# Nanobody substitutions against a DUF4314 domain-containing protein

The site on this Bacillaceae protein posed a mixed chemical problem: its strands offered hydrophobic side chains beside basic ones, while neighboring loops were rich in polar and acidic groups. A nanobody (VHH) had to bury the greasy parts without stranding charges. All structures here were modeled, and every effect on binding is a prediction drawn from them.

Target: MTLTEAEQPTSHTVVNKKIIENIQRLYKKGLQVELLNINDKSINIPVGTKAEVVGTDDQGRIFVKLPTNRIISLHFGQDQFKLGG

Starting nanobody: QVQLVESGGGLVQPGGSLRLSCVDSRSLSGFYMMNWYRQAPGKERELVAALITKTLTDYADSVKGRFTISRDNAKNTVYLQMRDLKPEDTAVYYCNLESGRGGGDNPWGQGTQVTVSS

This is the structural model for those sequences.
């Protein structure tokens, strides 16, 4: 899905702000995401876990609620995930 | 040593209001969520409200429209304003700091008892 291409950083300068704006536009509260790879050793979540978007912030973090009701943050360019779950 | 101190609980009639406070003695701010949980007798602890960012919050369906979470960064204090309280809100309420990533758990505090009864 070309919309998920915003998951790749094009960053080095101003691009981070544009990427953040695209993330905020794409990841609306209530949408489902499928978690593919969370690049954090302290998080052990099965590939394919479905989570619901709670919101985003001005740093481009995407907050999602797991099936266990735990809320975690997804970090664009660090984690792999896709809309539509 | 980490000290999360919950306060503001008490005995109220149905329809009443209480405001809970959670003070973090470590003076942390900014890069973490501060969340309220509750545990009724014989039940598992459940997430009630999450203060995710300054403007982003989330609530359990059972409390939406009645509870409001807020923060005073100058005091390192998070509040849970509870209105229109019901008997099913009776529980010990706990707060906890959560990074949104993994890592070690903070110890739970003693909590603050909220009892709603006629």
């Amino acid at each position: 899905m070309t919309l998920t291409e915003a998951e790749q950083p094009t960053s080095h300068t101003v691009v981070n702000k544009k990427i953040i704006e695209n993330i905020q536009r794409l990841y609306k509260k209530g949408l489902q995401v499928e978690l593919l790879n969370i690049n954090d050793k302290s998080i052990n979540i099965p590939v394919g876990t479905k989570a619901e978007v709670v919101g985003t912030d001005d740093q481009g973090r995407i907050f999602v609620k797991l099936p266990t009701n735990r809320i975690i943050s997804l970090h664009f360019g660090q984690d792999q995930f896709k809309l539509g779950g | 040593q980490v000290q999360l101190v919950e306060s503001g609980g008490g005995l109220v009639q149905p329809g009443g209001s209480l405001r809970l406070s959670c003070v973090d003695s470590r003076s942390l701010s900014g890069f973490y969520m501060m969340n309220w949980y509750r545990q009724a007798p014989g039940k598992e602890r459940e997430l009630v409200a999450a203060l995710i960012t300054k403007t982003l919050t989330d609530y359990a369906d059972s409390v939406k429209g009645r509870f409001t979470i807020s923060r005073d960064n100058a005091k390192n204090t998070v509040y849970l304003q509870m209105r229109d309280l019901k008997p099913e809100d009776t529980a010990v309420y706990y707060c906890n700091l959560e990074s949104g990533r993994g890592g070690g758990d903070n110890p739970w505090g003693q909590g603050t008892q909220v009892t709603v009864s006629s």

Numbering runs sequentially along each chain, without an antibody scheme. Each variant was built on and compared with the working design, the best so far.

## L to V at position 56

Binder L56, in CDR2, packed against target V54, G55 and F63. Taken on its own, the substitution appeared to strongly disfavor predicted binding. Valine only grazed target V54, G55 and T56, and was probably too short to reach F63.

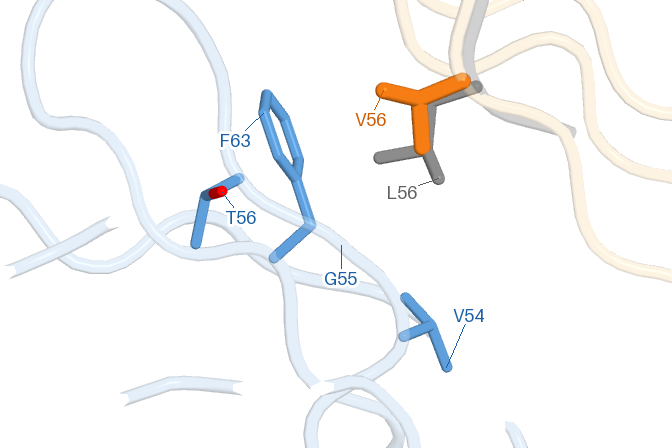
L to V at position 56 beside target V54, G55, T56 and F63, with the old side chain gray, the new orange and target residues blue. In every panel, a dashed line is a polar contact in that particular model; the discussion ignores those that don't recur across predictions.

## G to N at position 102

The backbone of G102, in CDR3, hydrogen-bonded to target S42. The variant's predicted affinity sank far below the working design's. Asparagine merely brushed target D40, and binder G100 lost its backbone pairing with target S73, suggesting that the added bulk displaced the loop.

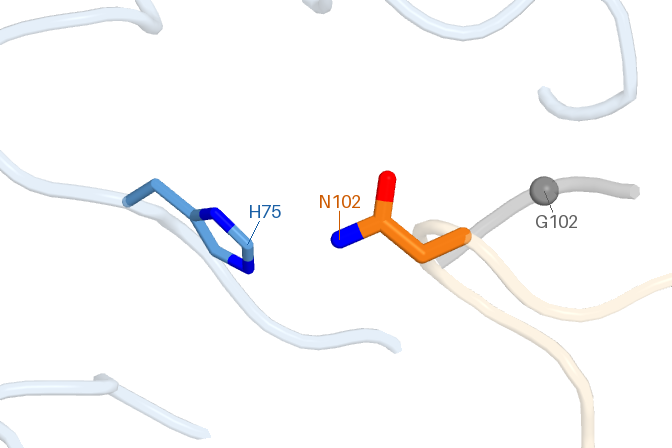
G to N at position 102 near target H75, with the old binder overlaid on the new pose.

## E to D at position 98

E98, in CDR3, had no steady contact with the target. Predicted affinity increased, and this variant became the working design. D98 formed a salt bridge with target R70, as did nothing in the starting interface, and the backbone of binder G102 gained a hydrogen bond to that arginine. The shorter acid apparently placed its charge better.

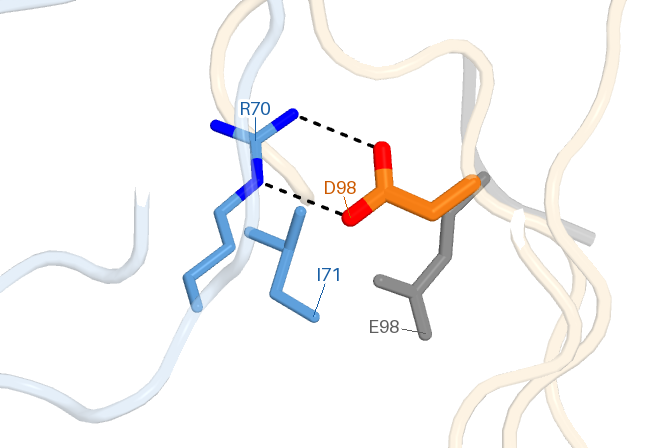
E to D at position 98, with target R70 and I71.

## L to Q at position 56 and R to K at position 101

L56 lay against target V54, G55 and F63. R101, in CDR3, formed salt bridges with target D40 and D79, packed against I43 and H75, and hydrogen-bonded to N39, R70 and S73. Together, the substitutions were predicted to strongly disfavor binding. The variant could not be placed reliably. Glutamine adds polarity at a greasy contact and lysine lacks arginine's broad hydrogen-bonding head, so either could have been responsible.

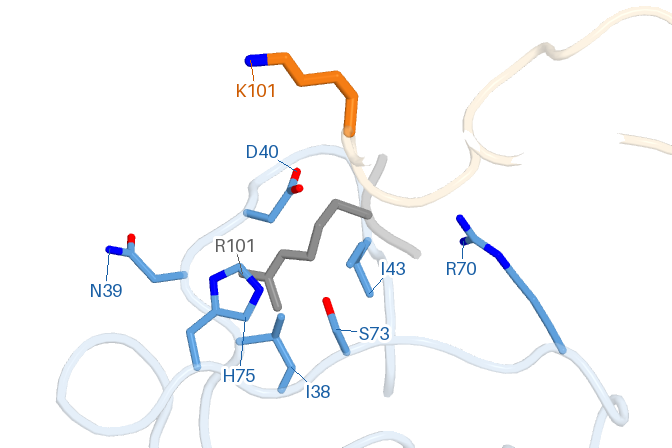
R to K at position 101, overlaid on the earlier design's pose, with target residues including D40, S73 and H75.

## G to N at position 100

G100, in CDR3, paired backbone to backbone with target S73. Modeled affinity fell far below that of the working design. Asparagine made its own hydrogen bonds to S73, but the backbone pairing disappeared, as did the bond from binder R101 to target R70. Glycine may have allowed a closer approach.

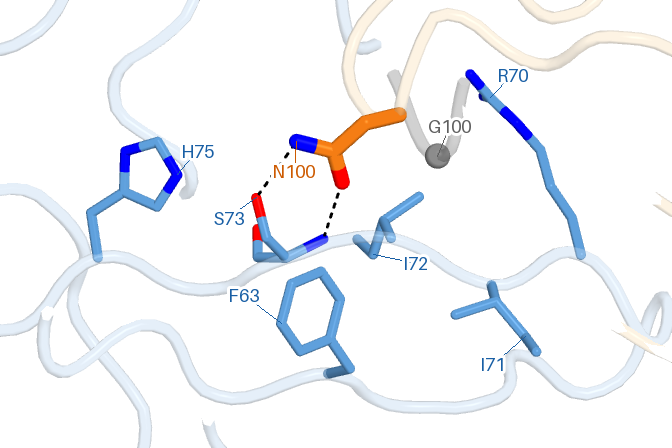
G to N at position 100, with target residues including R70, I72 and S73.

## I to V at position 52 and R to T at position 101

I52, in CDR2, rested on target F63 and I71, while R101 bridged target D40 and D79. Predicted affinity decreased sharply, and no dependable pose emerged. Valine offers less packing surface and threonine no charge, but their effects could not be separated.

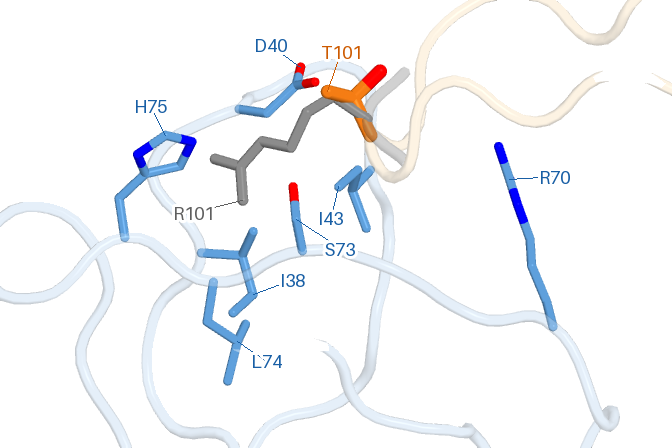
R to T at position 101, with target residues including D40, S73 and H75.

## G to D at position 103

G103, in CDR3, only skimmed target S42 and R70. Taken on its own, the substitution appeared binding-neutral in the model and was not kept. Aspartate just grazed S42 and found no charged partner.

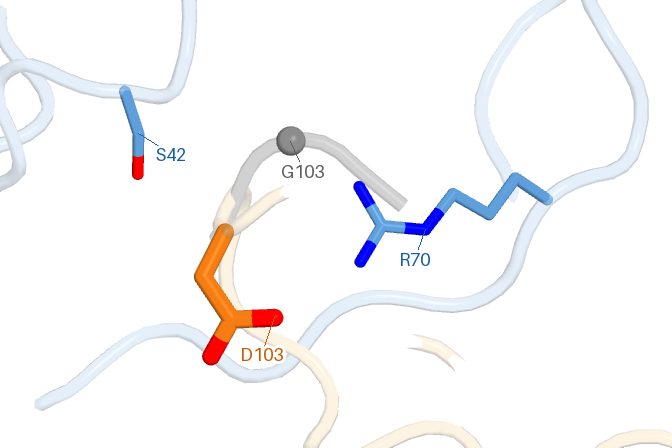
G to D at position 103, with target S42 and R70.

## M to L at position 33 and T to D at position 57

M33, in CDR1, packed against target I71, and T57, in CDR2, lightly touched target K29. The variant's expected affinity dropped far below the working design's. Its placement was too uncertain for contacts to explain the loss or implicate either substitution.

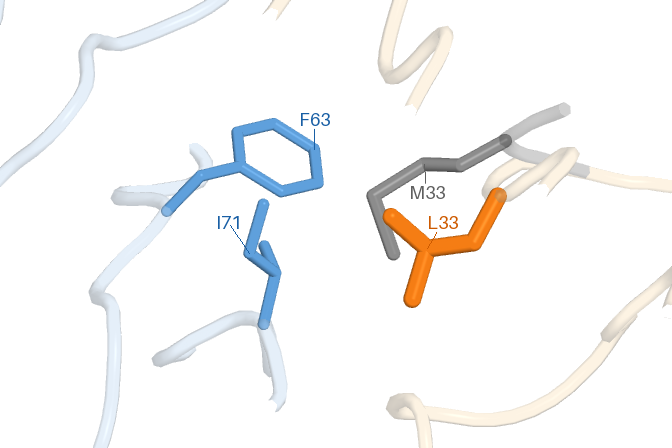
M to L at position 33, with target F63 and I71.

## D to Y at position 58

D58, in CDR2, formed a salt bridge with target K65. Predicted affinity increased, making this variant the working design. Tyrosine packed against target V54, K65 and I71, and binder framework Y37 gained packing and a hydrogen bond with target N69. Covering hydrophobic surface was plausibly worth more than the ion pair.

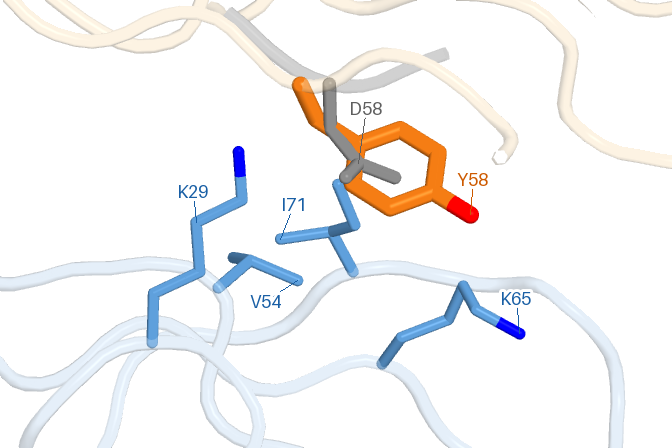
D to Y at position 58, with target K29, V54, K65 and I71.

## M to I at position 33

M33 now touched both target F63 and I71. The substitution appeared neutral for predicted binding, and methionine stayed. Isoleucine reached the same residues, so either hydrophobic shape seemed adequate.

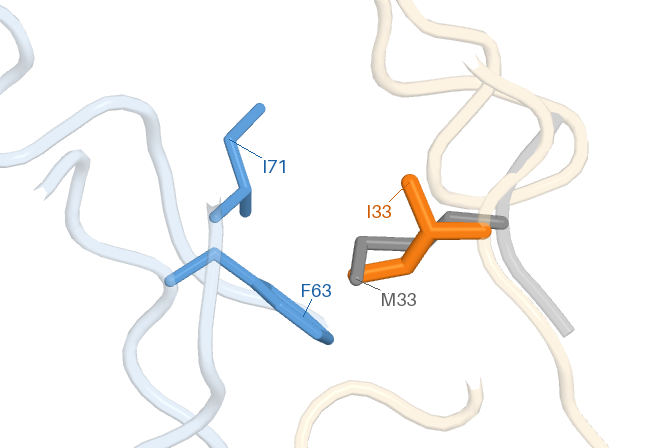
M to I at position 33, with target F63 and I71.

## D to Q at position 98

D98 held the salt bridge to target R70. Computed affinity sank below the working design's. Glutamine hydrogen-bonded to the backbone of target I71, but this apparently could not replace the charge pair. Binder G100 also lost its pairing with target S73.

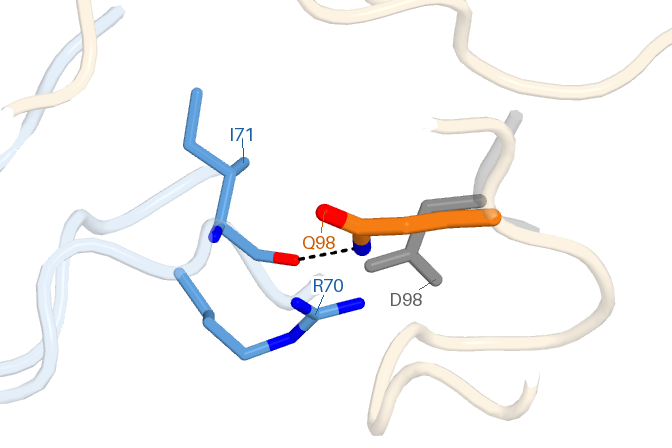
D to Q at position 98, with target R70 and I71.

## F to K at position 31

F31, in CDR1, leaned on target R61 and F63. Predicted affinity was roughly maintained, and the working design stayed unchanged. Lysine made no lasting contact, suggesting that the ring's packing had contributed little.

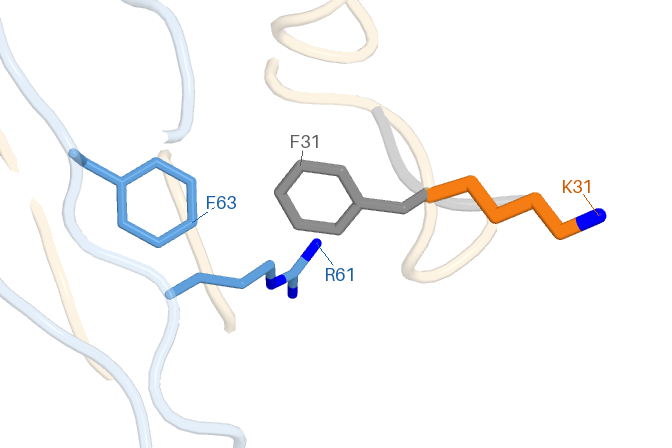
F to K at position 31, with target R61 and F63.

## D to G at position 98

D98 was paired with target R70. Taken on its own, the substitution was predicted to strongly disfavor binding. Glycine made no stable contact, and binder R101 lost its backbone bond to R70. Removing the side chain probably cost both the charge pair and support for the loop.

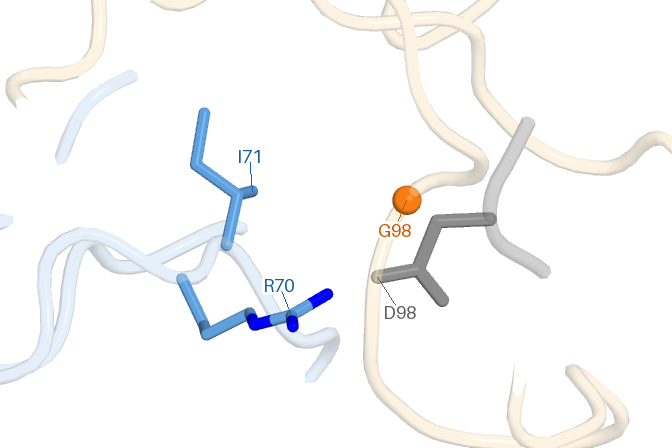
D to G at position 98, with target R70 and I71.

## L to S at position 56 and R to Q at position 101

L56 covered target G55 and F63, and R101 engaged target D40 and D79. Modeled affinity ended far below the working design's. Serine only brushed target K29, V54 and G55, and glutamine barely reached target D40 and S73. Binder Y58 also left target I71. Lost packing and lost salt bridges may both have contributed.

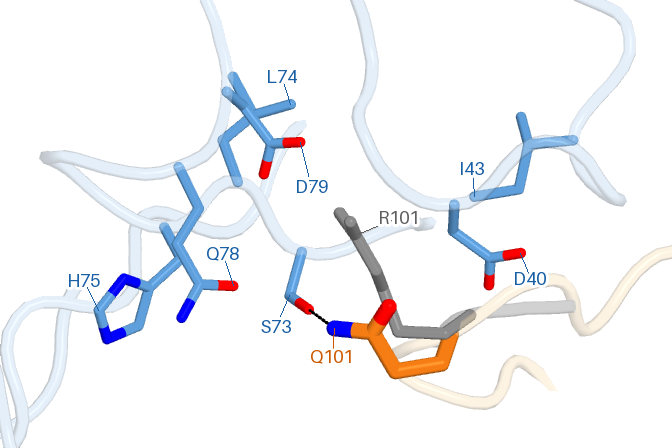
R to Q at position 101, with target residues including D40, S73 and D79.

## G to S at position 102 and G to D at position 103

The G102 backbone hydrogen-bonded to target D40 and R70, while G103 skimmed target S42 and R70. Predicted affinity increased, and both substitutions entered the working design. S102 kept the bond to R70. D103 formed a salt bridge with R70, hydrogen-bonded to the backbones of target S42 and N44, and packed against I43, although binder R101 gave up some contacts. Serine may have positioned the aspartate, which had been neutral alone in an earlier design, but serine was never tested separately.

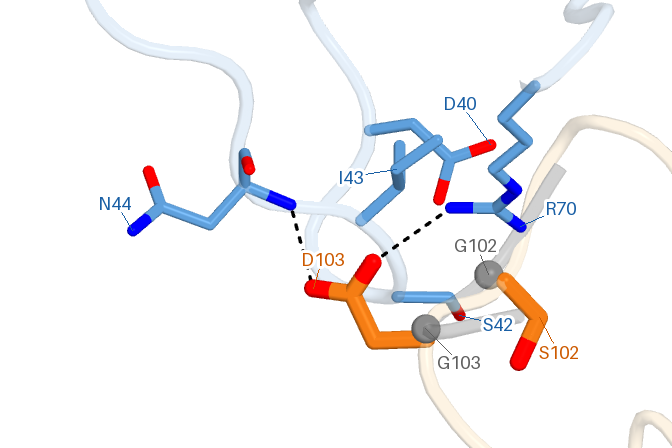
G to S at position 102 and G to D at position 103, with target D40, S42, I43, N44 and R70.

## I to S at position 52

I52 packed against target F63 and I71. Taken on its own, the substitution appeared to strongly disfavor predicted binding. No reliable pose was found; a small polar side chain presumably left that hydrophobic patch uncovered.

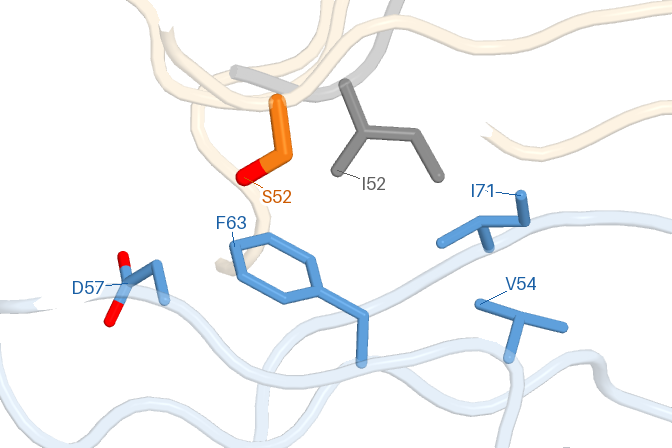
I to S at position 52, with target V54, D57, F63 and I71.

## The resulting design

The best design carried E to D at position 98, D to Y at position 58, G to S at position 102 and G to D at position 103. Its predicted binding far exceeded the starting nanobody's, with a confidently modeled interface.

Final nanobody: QVQLVESGGGLVQPGGSLRLSCVDSRSLSGFYMMNWYRQAPGKERELVAALITKTLTYYADSVKGRFTISRDNAKNTVYLQMRDLKPEDTAVYYCNLDSGRSDGDNPWGQGTQVTVSS

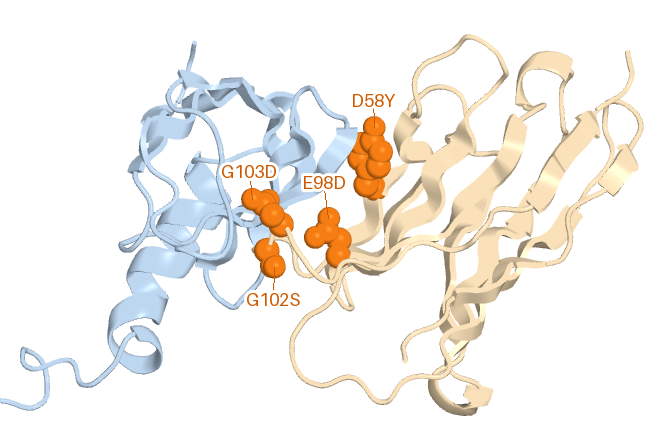
The final complex, with the target pale blue, the binder pale orange and side chains differing from the start as orange spheres.

## What this target wants

The predictions favored hydrophobic cover over target V54, F63 and I71, supplied by binder I52, L56 and Y58, with M or I at position 33. In CDR3 they favored D98 and the S102–D103 pair around target R70, and G100 against the backbone of target S73. Binder R101 bridged target D40 and D79; every variant replacing it fared badly, though each carried a second substitution. Binder position 31 tolerated lysine.

The predictions argued against smaller or polar side chains at binder positions 52 and 56, removing the charge at 98, and asparagine at 100 or 102.